Nanobody recognition of small nuclear ribonucleoprotein G

The target was small nuclear ribonucleoprotein G: MVSTPELKRYMDKKVVLQINGSRKVAGTMRGFDLFLNVVLDDAVELLQEEGKTSPLGSPTVIRGNSIVSIESLETVV

The starting nanobody, numbered sequentially rather than by an antibody scheme, was: QLQLVESGGGLVQAGGSMRLSCAASRNSDISRMGWHRQAPGKQRELVAKILAVLTDYADSVKGRFTISRDNTKNTVYLQMNSLKVEDTAVYYCAAAESGSDEVYWGQGTQVTVSS

Predicted complex (target, then binder):
Amino acid sequence: MVSTPELKRYMDKKVVLQINGSRKVAGTMRGFDLFLNVVLDDAVELLQEEGKTSPLGSPTVIRGNSIVSIESLETVV
Amino acid sequence: QLQLVESGGGLVQAGGSMRLSCAASRNSDISRMGWHRQAPGKQRELVAKILAVLTDYADSVKGRFTISRDNTKNTVYLQMNSLKVEDTAVYYCAAAESGSDEVYWGQGTQVTVSS
């Protein structure tokens, strides 16, 4: 579970969210609220078939209680 | 410890293509992978990085290089097209596990582009 201070560092960054049920969503974080709901731009869901995605629309709201983890492409590698 | 093994380097003529591979030694929670390169007399520089379907590239390689990943093999690839003499370098694979600051590096593979 992430917290509000941790979400600020992901603002305007390309992220991958892990959601309940082993699902993953990728997009650009544009906002969040006190309940840790997250707004993504250009969001897609990652499908079981590798490399395949399903568009979710723009904007897409991801419920905070369904988010397991967040990772950013902009983090050092 | 996580070990990375690069392969696929060698000699290629300018304008040609080459594909590099990097396999991780164990199946782990690797989330971020990338390629760096170091030309003679220059600092090591980022070439490309990947996180799931998200990718980013150095400006000098955009449109010519493509990074991809096979998660079932913990293997990352770098497809290099329209190669230039300036692409000559040792290419290093990099990887990081989810939630970790630690970056693991391969030993490097030489790519030489001849005119």
């Amino acid at each position: 579970m992430v917290s509000t201070p941790e979400l600020k560092r992901y603002m305007d960054k390309k992220v991958v969210l892990q959601i309940n049920g082993s699902r993953k969503v990728a997009g650009t974080m544009r906002g969040f609220d006190l309940f840790l709901n997250v707004v993504l731009d250009d969001a897609v869901e990652l499908l079981q078939e590798e490399g395949k995605t399903s568009p979710l629309g723009s904007p897409t709201v991801i419920r905070g209680n369904s988010i397991v983890s967040i990772e950013s492409l902009e983090t050092v590698v | 410890q996580l070990q990375l093994v690069e392969s696929g380097g060698g000699l290629v003529q300018a304008g040609g293509s080459m594909r590099l591979s990097c396999a991780a030694s164990r199946n782990s929670d690797i989330s971020r992978m990338g390629w760096h390169r170091q030309a003679p007399g220059k600092q090591r520089e980022l070439v490309a990085k990947i996180l799931a379907v998200l990718t980013d590239y150095a400006d000098s390689v955009k449109g010519r290089f493509t990074i991809s990943r096979d998660n079932t093999k913990n293997t990352v690839y770098l497809q290099m097209n329209s190669l230039k003499v300036e692409d000559t370098a040792v290419y290093y694979c990099a990887a990081a596990e989810s939630g970790s600051d630690e970056v693991y590096w391969g030993q490097g593979t030489q790519v030489t582009v001849s005119s």

All structures and outcomes described here were computed rather than measured, and real binding may differ.

The first variant combined A52E in the binder's CDR2 loop with V103P in CDR3, and was predicted to bind more tightly. A52 had only grazed target V16 and L46. The longer glutamate lay against both and formed a salt bridge with target K24, a plausible match for a hydrophobic patch with a positive charge beside it. Position 103 exchanged contact with target V77 for V76. The share of each edit was unknown, and both were carried forward.

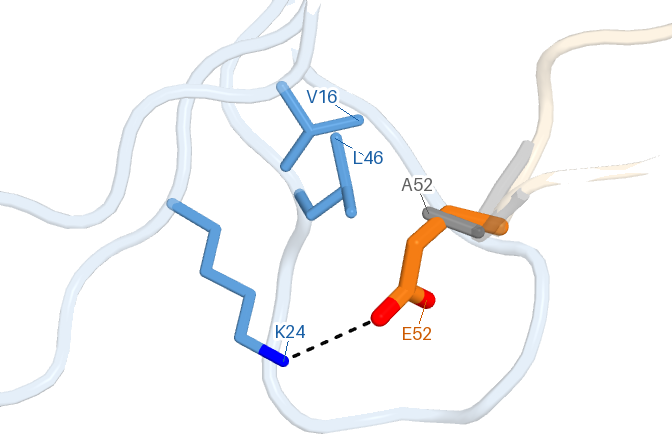
A52E beside target V16, K24 and L46, with the old side chain in gray, the new one in orange and target residues in blue. Throughout, dashed lines are the polar contacts of just the one model drawn; the text goes by what most predictions agree on, which may be fewer bonds.

The next variant added E52V, T55M and D101V, and its predicted affinity was far lower. It could not be placed reliably on the target. Valine cannot keep the salt bridge to target K24, which made it a likely cause, since binder T55 had bonded to target K14 through the backbone and D101 had been peripheral.

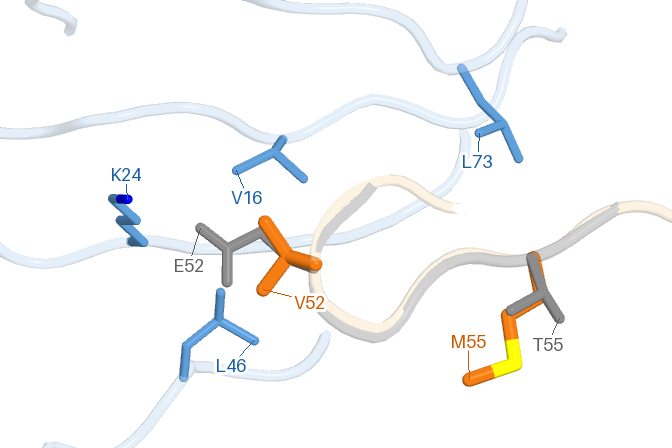
E52V and T55M with target V16, K24, L46 and L73.

V53I, L54V and S98R together were predicted to be deleterious. I53 added contact with target A26, but the shorter V54 gave up the leucine's contacts with target V15, V16 and A26, keeping K14 and gaining L73. R98 formed a salt bridge with target E71 while approaching the like charge of target K24. Poorer packing or repulsion may have outweighed the gains.

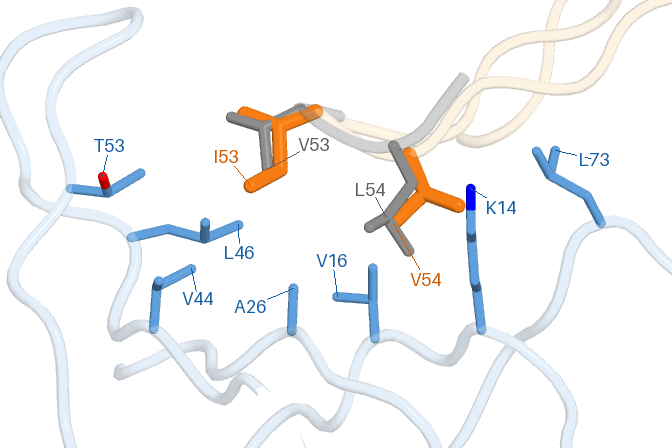
L54V and V53I among target K14, V16, A26, V44, L46, T53 and L73.

I50M with E97R was predicted to be neutral. Before and after, position 50 only brushed target L73, and position 97 only brushed target E71. Even a charge reversal seemed to matter little at the margin of the interface. The first variant remained the best design so far.

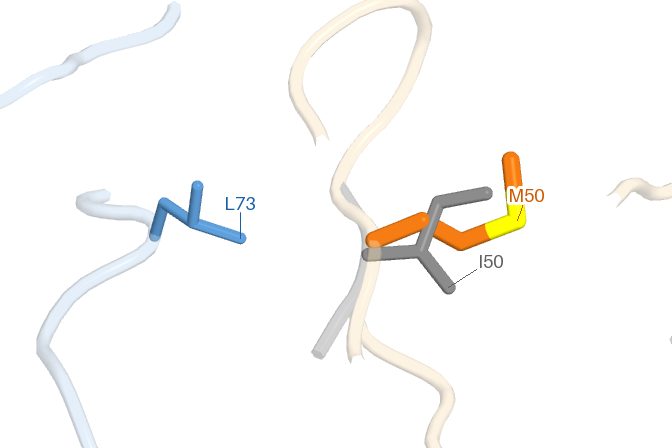
I50M near target L73.

With M33K, L54W and P103V, the nanobody was predicted to bind more weakly. Tryptophan kept the leucine's contacts and also reached target G27 and L73. However, binder T55 lost its backbone hydrogen bond to target K14, binder V53 left target T53, and binder R32 lost its hydrogen bond to target T75. V103 scarcely reached target V76, and position 33 stayed peripheral. The large ring may have displaced its neighbours, although the other edits could have contributed.

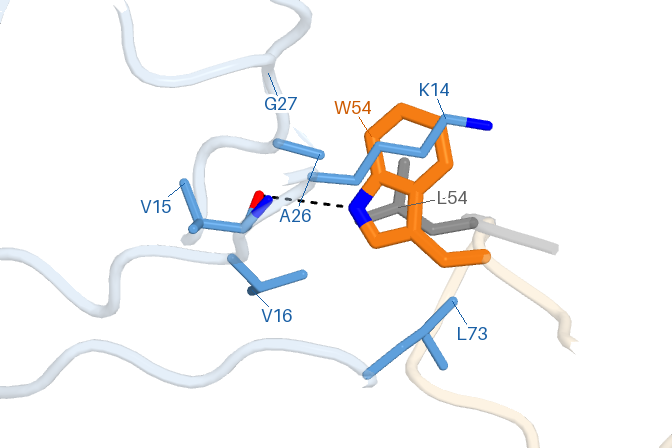
L54W with target K14, V15, V16, A26, G27 and L73.

Pairing E97R with D101K left predicted affinity about the same. R97 again made little contact with target E71, while K101 replaced a marginal aspartate with a positive charge near target R9. Any repulsion was apparently mild, perhaps because a flexible lysine can turn toward solvent. Neither edit was kept.

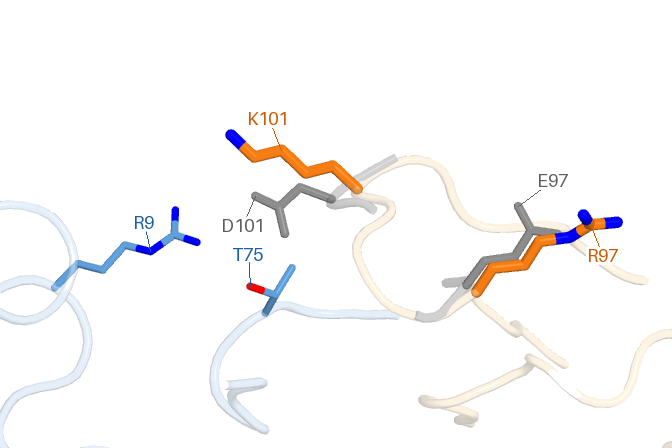
D101K and E97R with target R9 and T75.

A variant carrying E52V, L54F and P103V was predicted to bind far more weakly. No dependable complex emerged to show its contacts. The edits removed the charge that paired with target K24, enlarged the side chain lying over target K14 to V16, and took away the proline beside target V76. Their effects could not be separated.

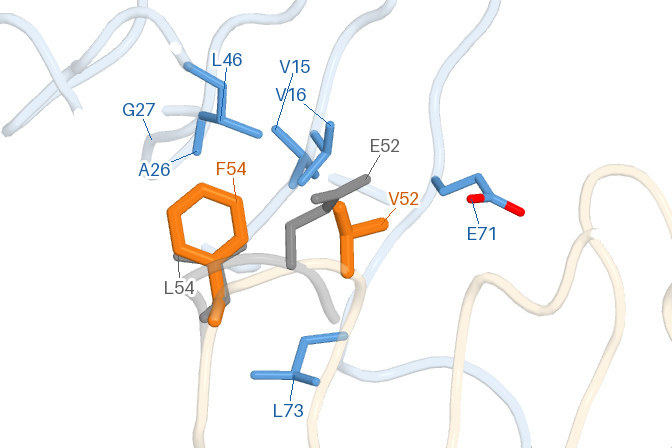
L54F and E52V, laid onto the earlier design's pose, with target V15, V16, A26, G27, L46, E71 and L73.

E52G and P103V were predicted to be strongly deleterious. Glycine lost the salt bridge to target K24 and the contact with V16, and hardly reached L46. V103 made only glancing contact with the target's C-terminal valines. Binder L54 gained target L73, but T55 lost its bond to target K14. This variant differed from the starting design only by glycine in place of alanine at 52, and the lost contacts suggested that the glutamate had been an important part of the earlier gain.

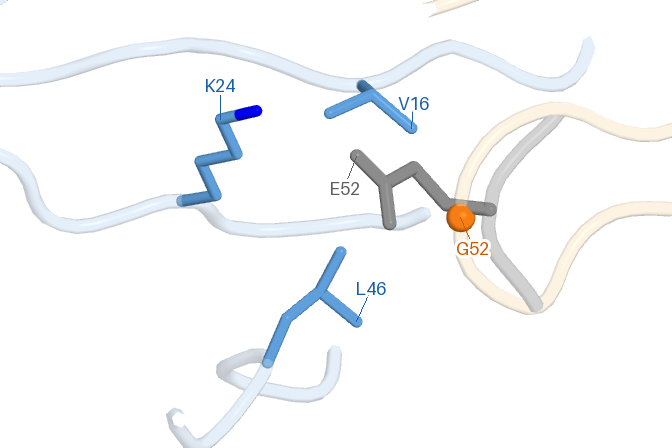
E52G beside target V16, K24 and L46.

For S31R with E52S, predicted affinity was lower. R31 replaced a hydrogen bond to target E71 with a salt bridge, but came close to positively charged target K24. The small S52 no longer paired with that lysine and only skimmed target V16 and L46. Contacts around target V76 and V77 also shifted. The new salt bridge apparently did not make up for what the glutamate had supplied.

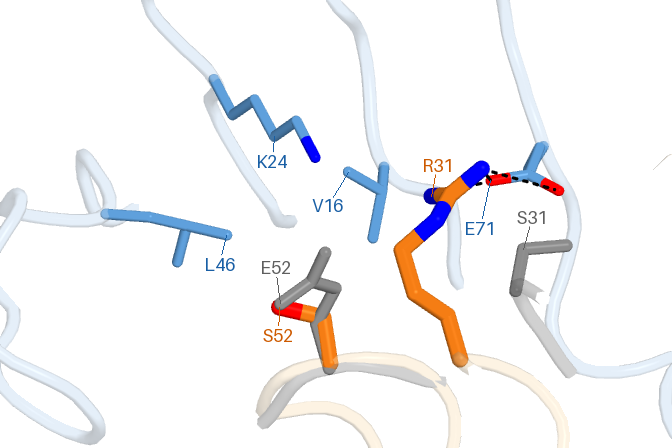
E52S and S31R with target V16, K24, L46 and E71.

The combination of S31T, E52D and D101N was predicted to bind more weakly. Aspartate preserved the salt bridge to target K24 and the contacts with V16 and L46, and N101 stayed marginal. T31 touched target E71 without the serine's hydrogen bond, although binder S98 gained one. Binder T55 lost its bond to target K14, and A94 its contact with target V77. The shorter acid may have pulled CDR2 out of position, but it was not tested alone.

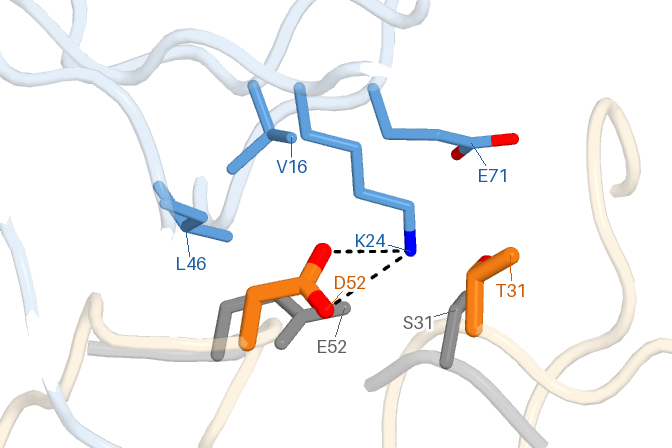
E52D and S31T with target V16, K24, L46 and E71.

L54Y, A96V and D101G were together predicted to be neutral. Tyrosine traded target V15 for L73 and formed a hydrogen bond to the backbone of target G27. As in the tryptophan variant, binder V53 left target T53 and binder T55 lost its bond to target K14, so gains and losses may have cancelled. Positions 96 and 101 lost contacts that were already faint. These edits were not retained.

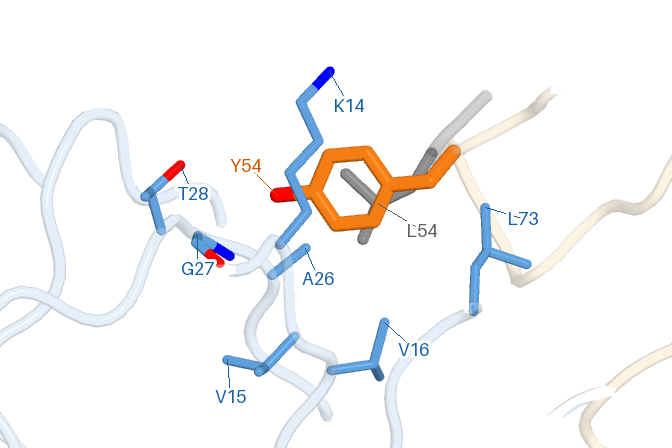
L54Y with target K14, V15, V16, A26, G27, T28 and L73.

After R32S and L51N, predicted affinity was far lower, and the binding arrangement was uncertain. R32 had formed a salt bridge with target E71, bonded to T75 and rested against V77. L51 had nestled among target V16, E71, S72 and L73. Small polar residues probably could not supply either the charge pairing or the hydrophobic surface, though which loss mattered more was unresolved.

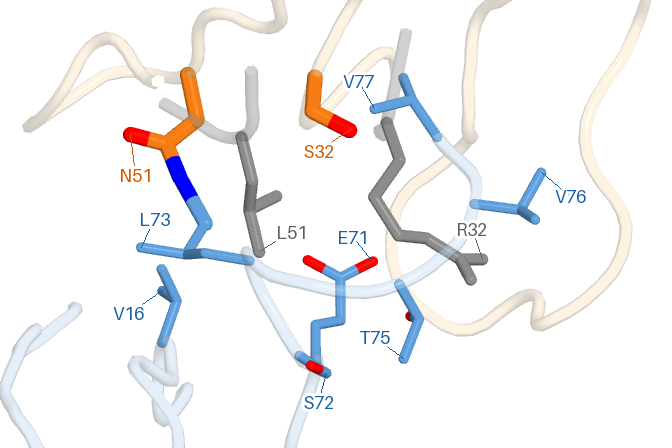
R32S and L51N with target V16, E71, S72, L73, T75, V76 and V77.

A variant with I50M, V53T and S98P was predicted to bind more tightly. The edited residues' own contacts did not explain this: M50 remained peripheral, binder T53 kept target L46 but lost target T53, and P98 had no stable partner. Elsewhere, binder K49 gained hydrogen bonds to the backbone of target E74 and V76 and lay against V76, while S31 lost its bond to target E71 and R32 released target T75 and V77. The edits may have acted indirectly, letting the lysine hold the target's tail. All three were carried forward in the new best design so far.

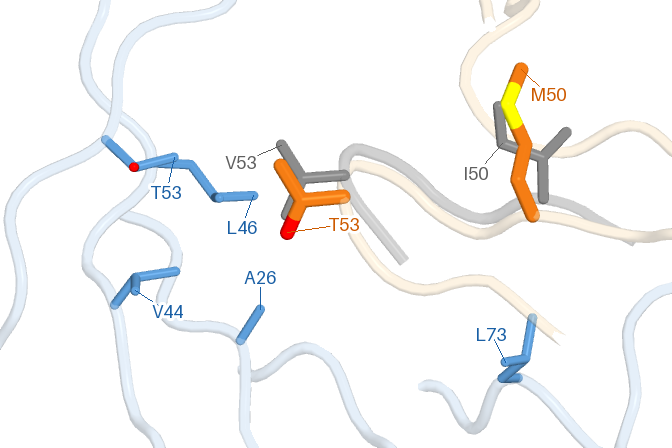
V53T and I50M with target A26, V44, L46, T53 and L73.

On this background, D56T and A96Q were predicted to be strongly deleterious. The variant had no reliable placement, and the old contacts offered little explanation, since D56 had only grazed target L73 and A96 target V77. The larger glutamine might have crowded the target's tail or altered the base of CDR3.

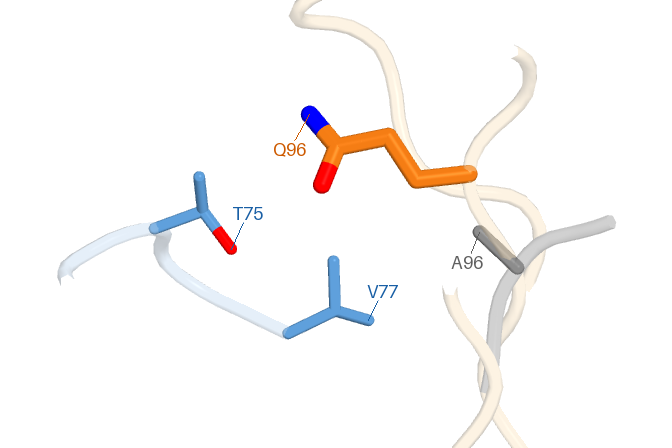
A96Q near target T75 and V77.

L54W with P103M gave a far lower predicted affinity. In the best design so far, L54 lay against target K14, V15 and A26, and P103 against target V77. The modelled complex was too uncertain to show what replaced these contacts. Added bulk at 54 or the loss of proline's rigidity could have been responsible.

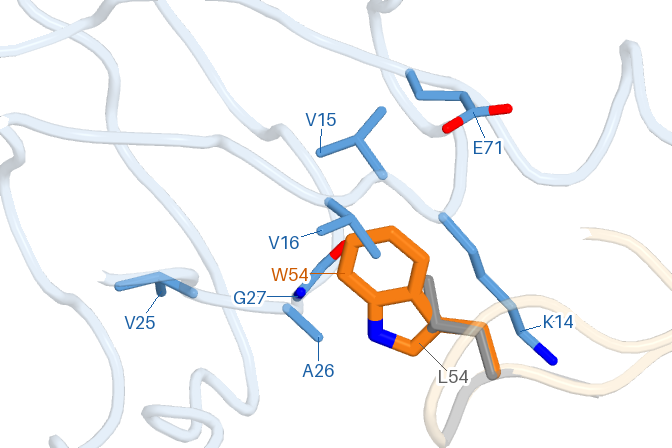
L54W, laid onto the earlier design's pose, with target K14, V15, V16, V25, A26, G27 and E71.

With E52V and L54I, the nanobody was predicted to bind far more weakly, and no trustworthy binding mode was found. Valine again removed the partner of target K24. Isoleucine matches leucine in size but branches nearer the backbone, which may have fitted less well against target K14, V15 and A26.

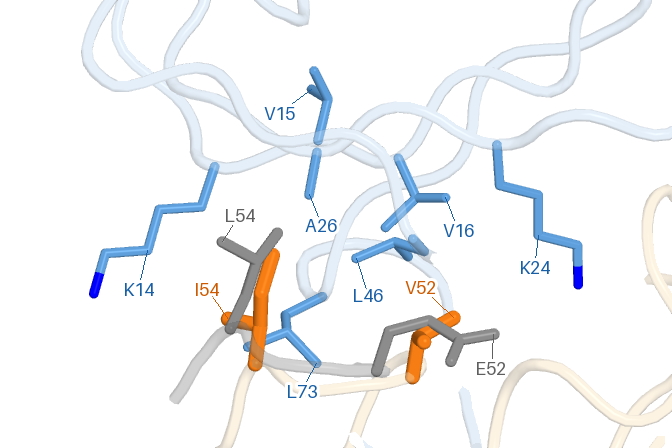
L54I and E52V with target K14, V15, V16, K24, A26, L46 and L73.

M50V and L54N were predicted to be highly deleterious. The new contacts could not be established. Because M50 had only brushed target L73 and V76, the likelier cause was a small polar amide replacing leucine over nonpolar target V15 and A26, though an effect of V50 on loop shape remained possible.

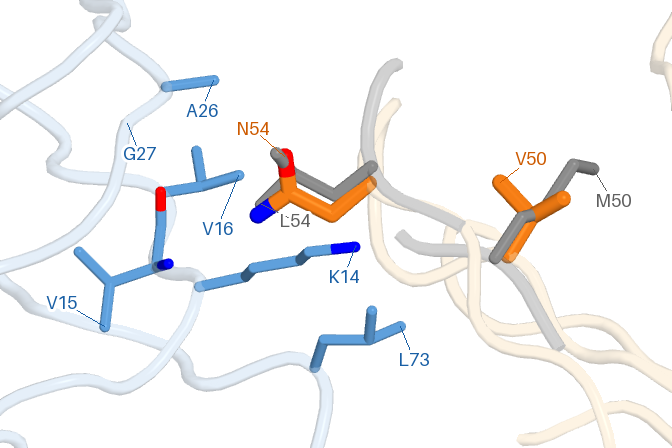
L54N and M50V, laid onto the earlier design's pose, with target K14, V15, V16, A26, G27 and L73.

For G34D, L51H and L54H together, predicted affinity was far lower, with no convincing fit to the target. The two leucines had between them covered target V15, V16, A26 and L73, a surface probably ill suited to more polar histidines. G34D also added bulk and charge where glycine had just reached target V77.

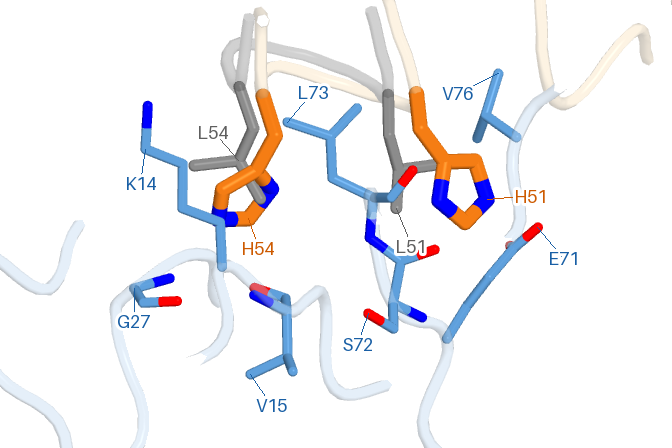
L51H and L54H, laid onto the earlier design's pose, with target K14, V15, G27, E71, S72, L73 and V76.

The best design overall carried I50M, A52E, V53T, S98P and V103P. Its predicted affinity was far higher than that of the starting nanobody, and its interface was modelled with moderate confidence.

Its sequence was: QLQLVESGGGLVQAGGSMRLSCAASRNSDISRMGWHRQAPGKQRELVAKMLETLTDYADSVKGRFTISRDNTKNTVYLQMNSLKVEDTAVYYCAAAEPGSDEPYWGQGTQVTVSS

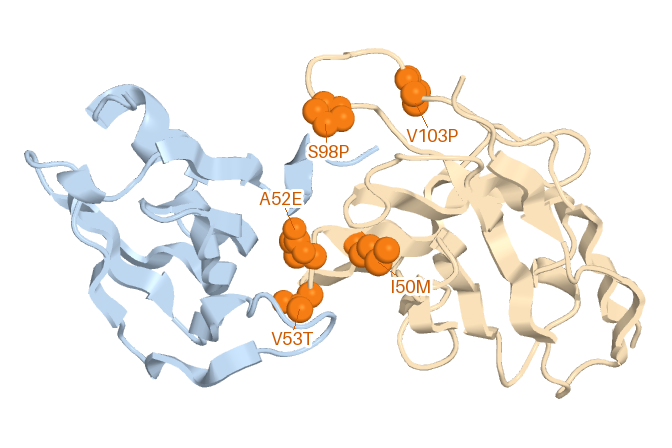
The whole final complex, with the target in pale blue, the binder in pale orange and side chains that differ from the start as orange spheres.

Taken together, the predictions favored a binder whose CDR2 covered the target's hydrophobic strand residues and paired with the charge beside them. Leucine suited position 51, against target V16 and L73, and position 54, against target V15 and A26. Glutamate at 52 supplied both contact with target V16 and L46 and a salt bridge to K24, while threonine at 53 was enough to touch target L46. Around this core, binder R32 paired with target E71, K49 bonded to the backbone of target L73, E74 and V76, and T55 made a backbone bond to target K14. Binder P103 met target V77, and framework N71, which was never varied, bonded to target E50.

The predictions disfavored variants that shortened or neutralized E52, put asparagine or histidine at 51 or 54, or replaced R32 or P103. Of the replacements for L54, only tyrosine appeared in a variant that held level. Added positive charges in CDR1 and CDR3 brought no predicted gain, and faint contact, as at 56 and 96, did not make a position safe to change. Since every variant combined edits, these preferences were inferences, best supported at 52 and 54, where the pattern recurred.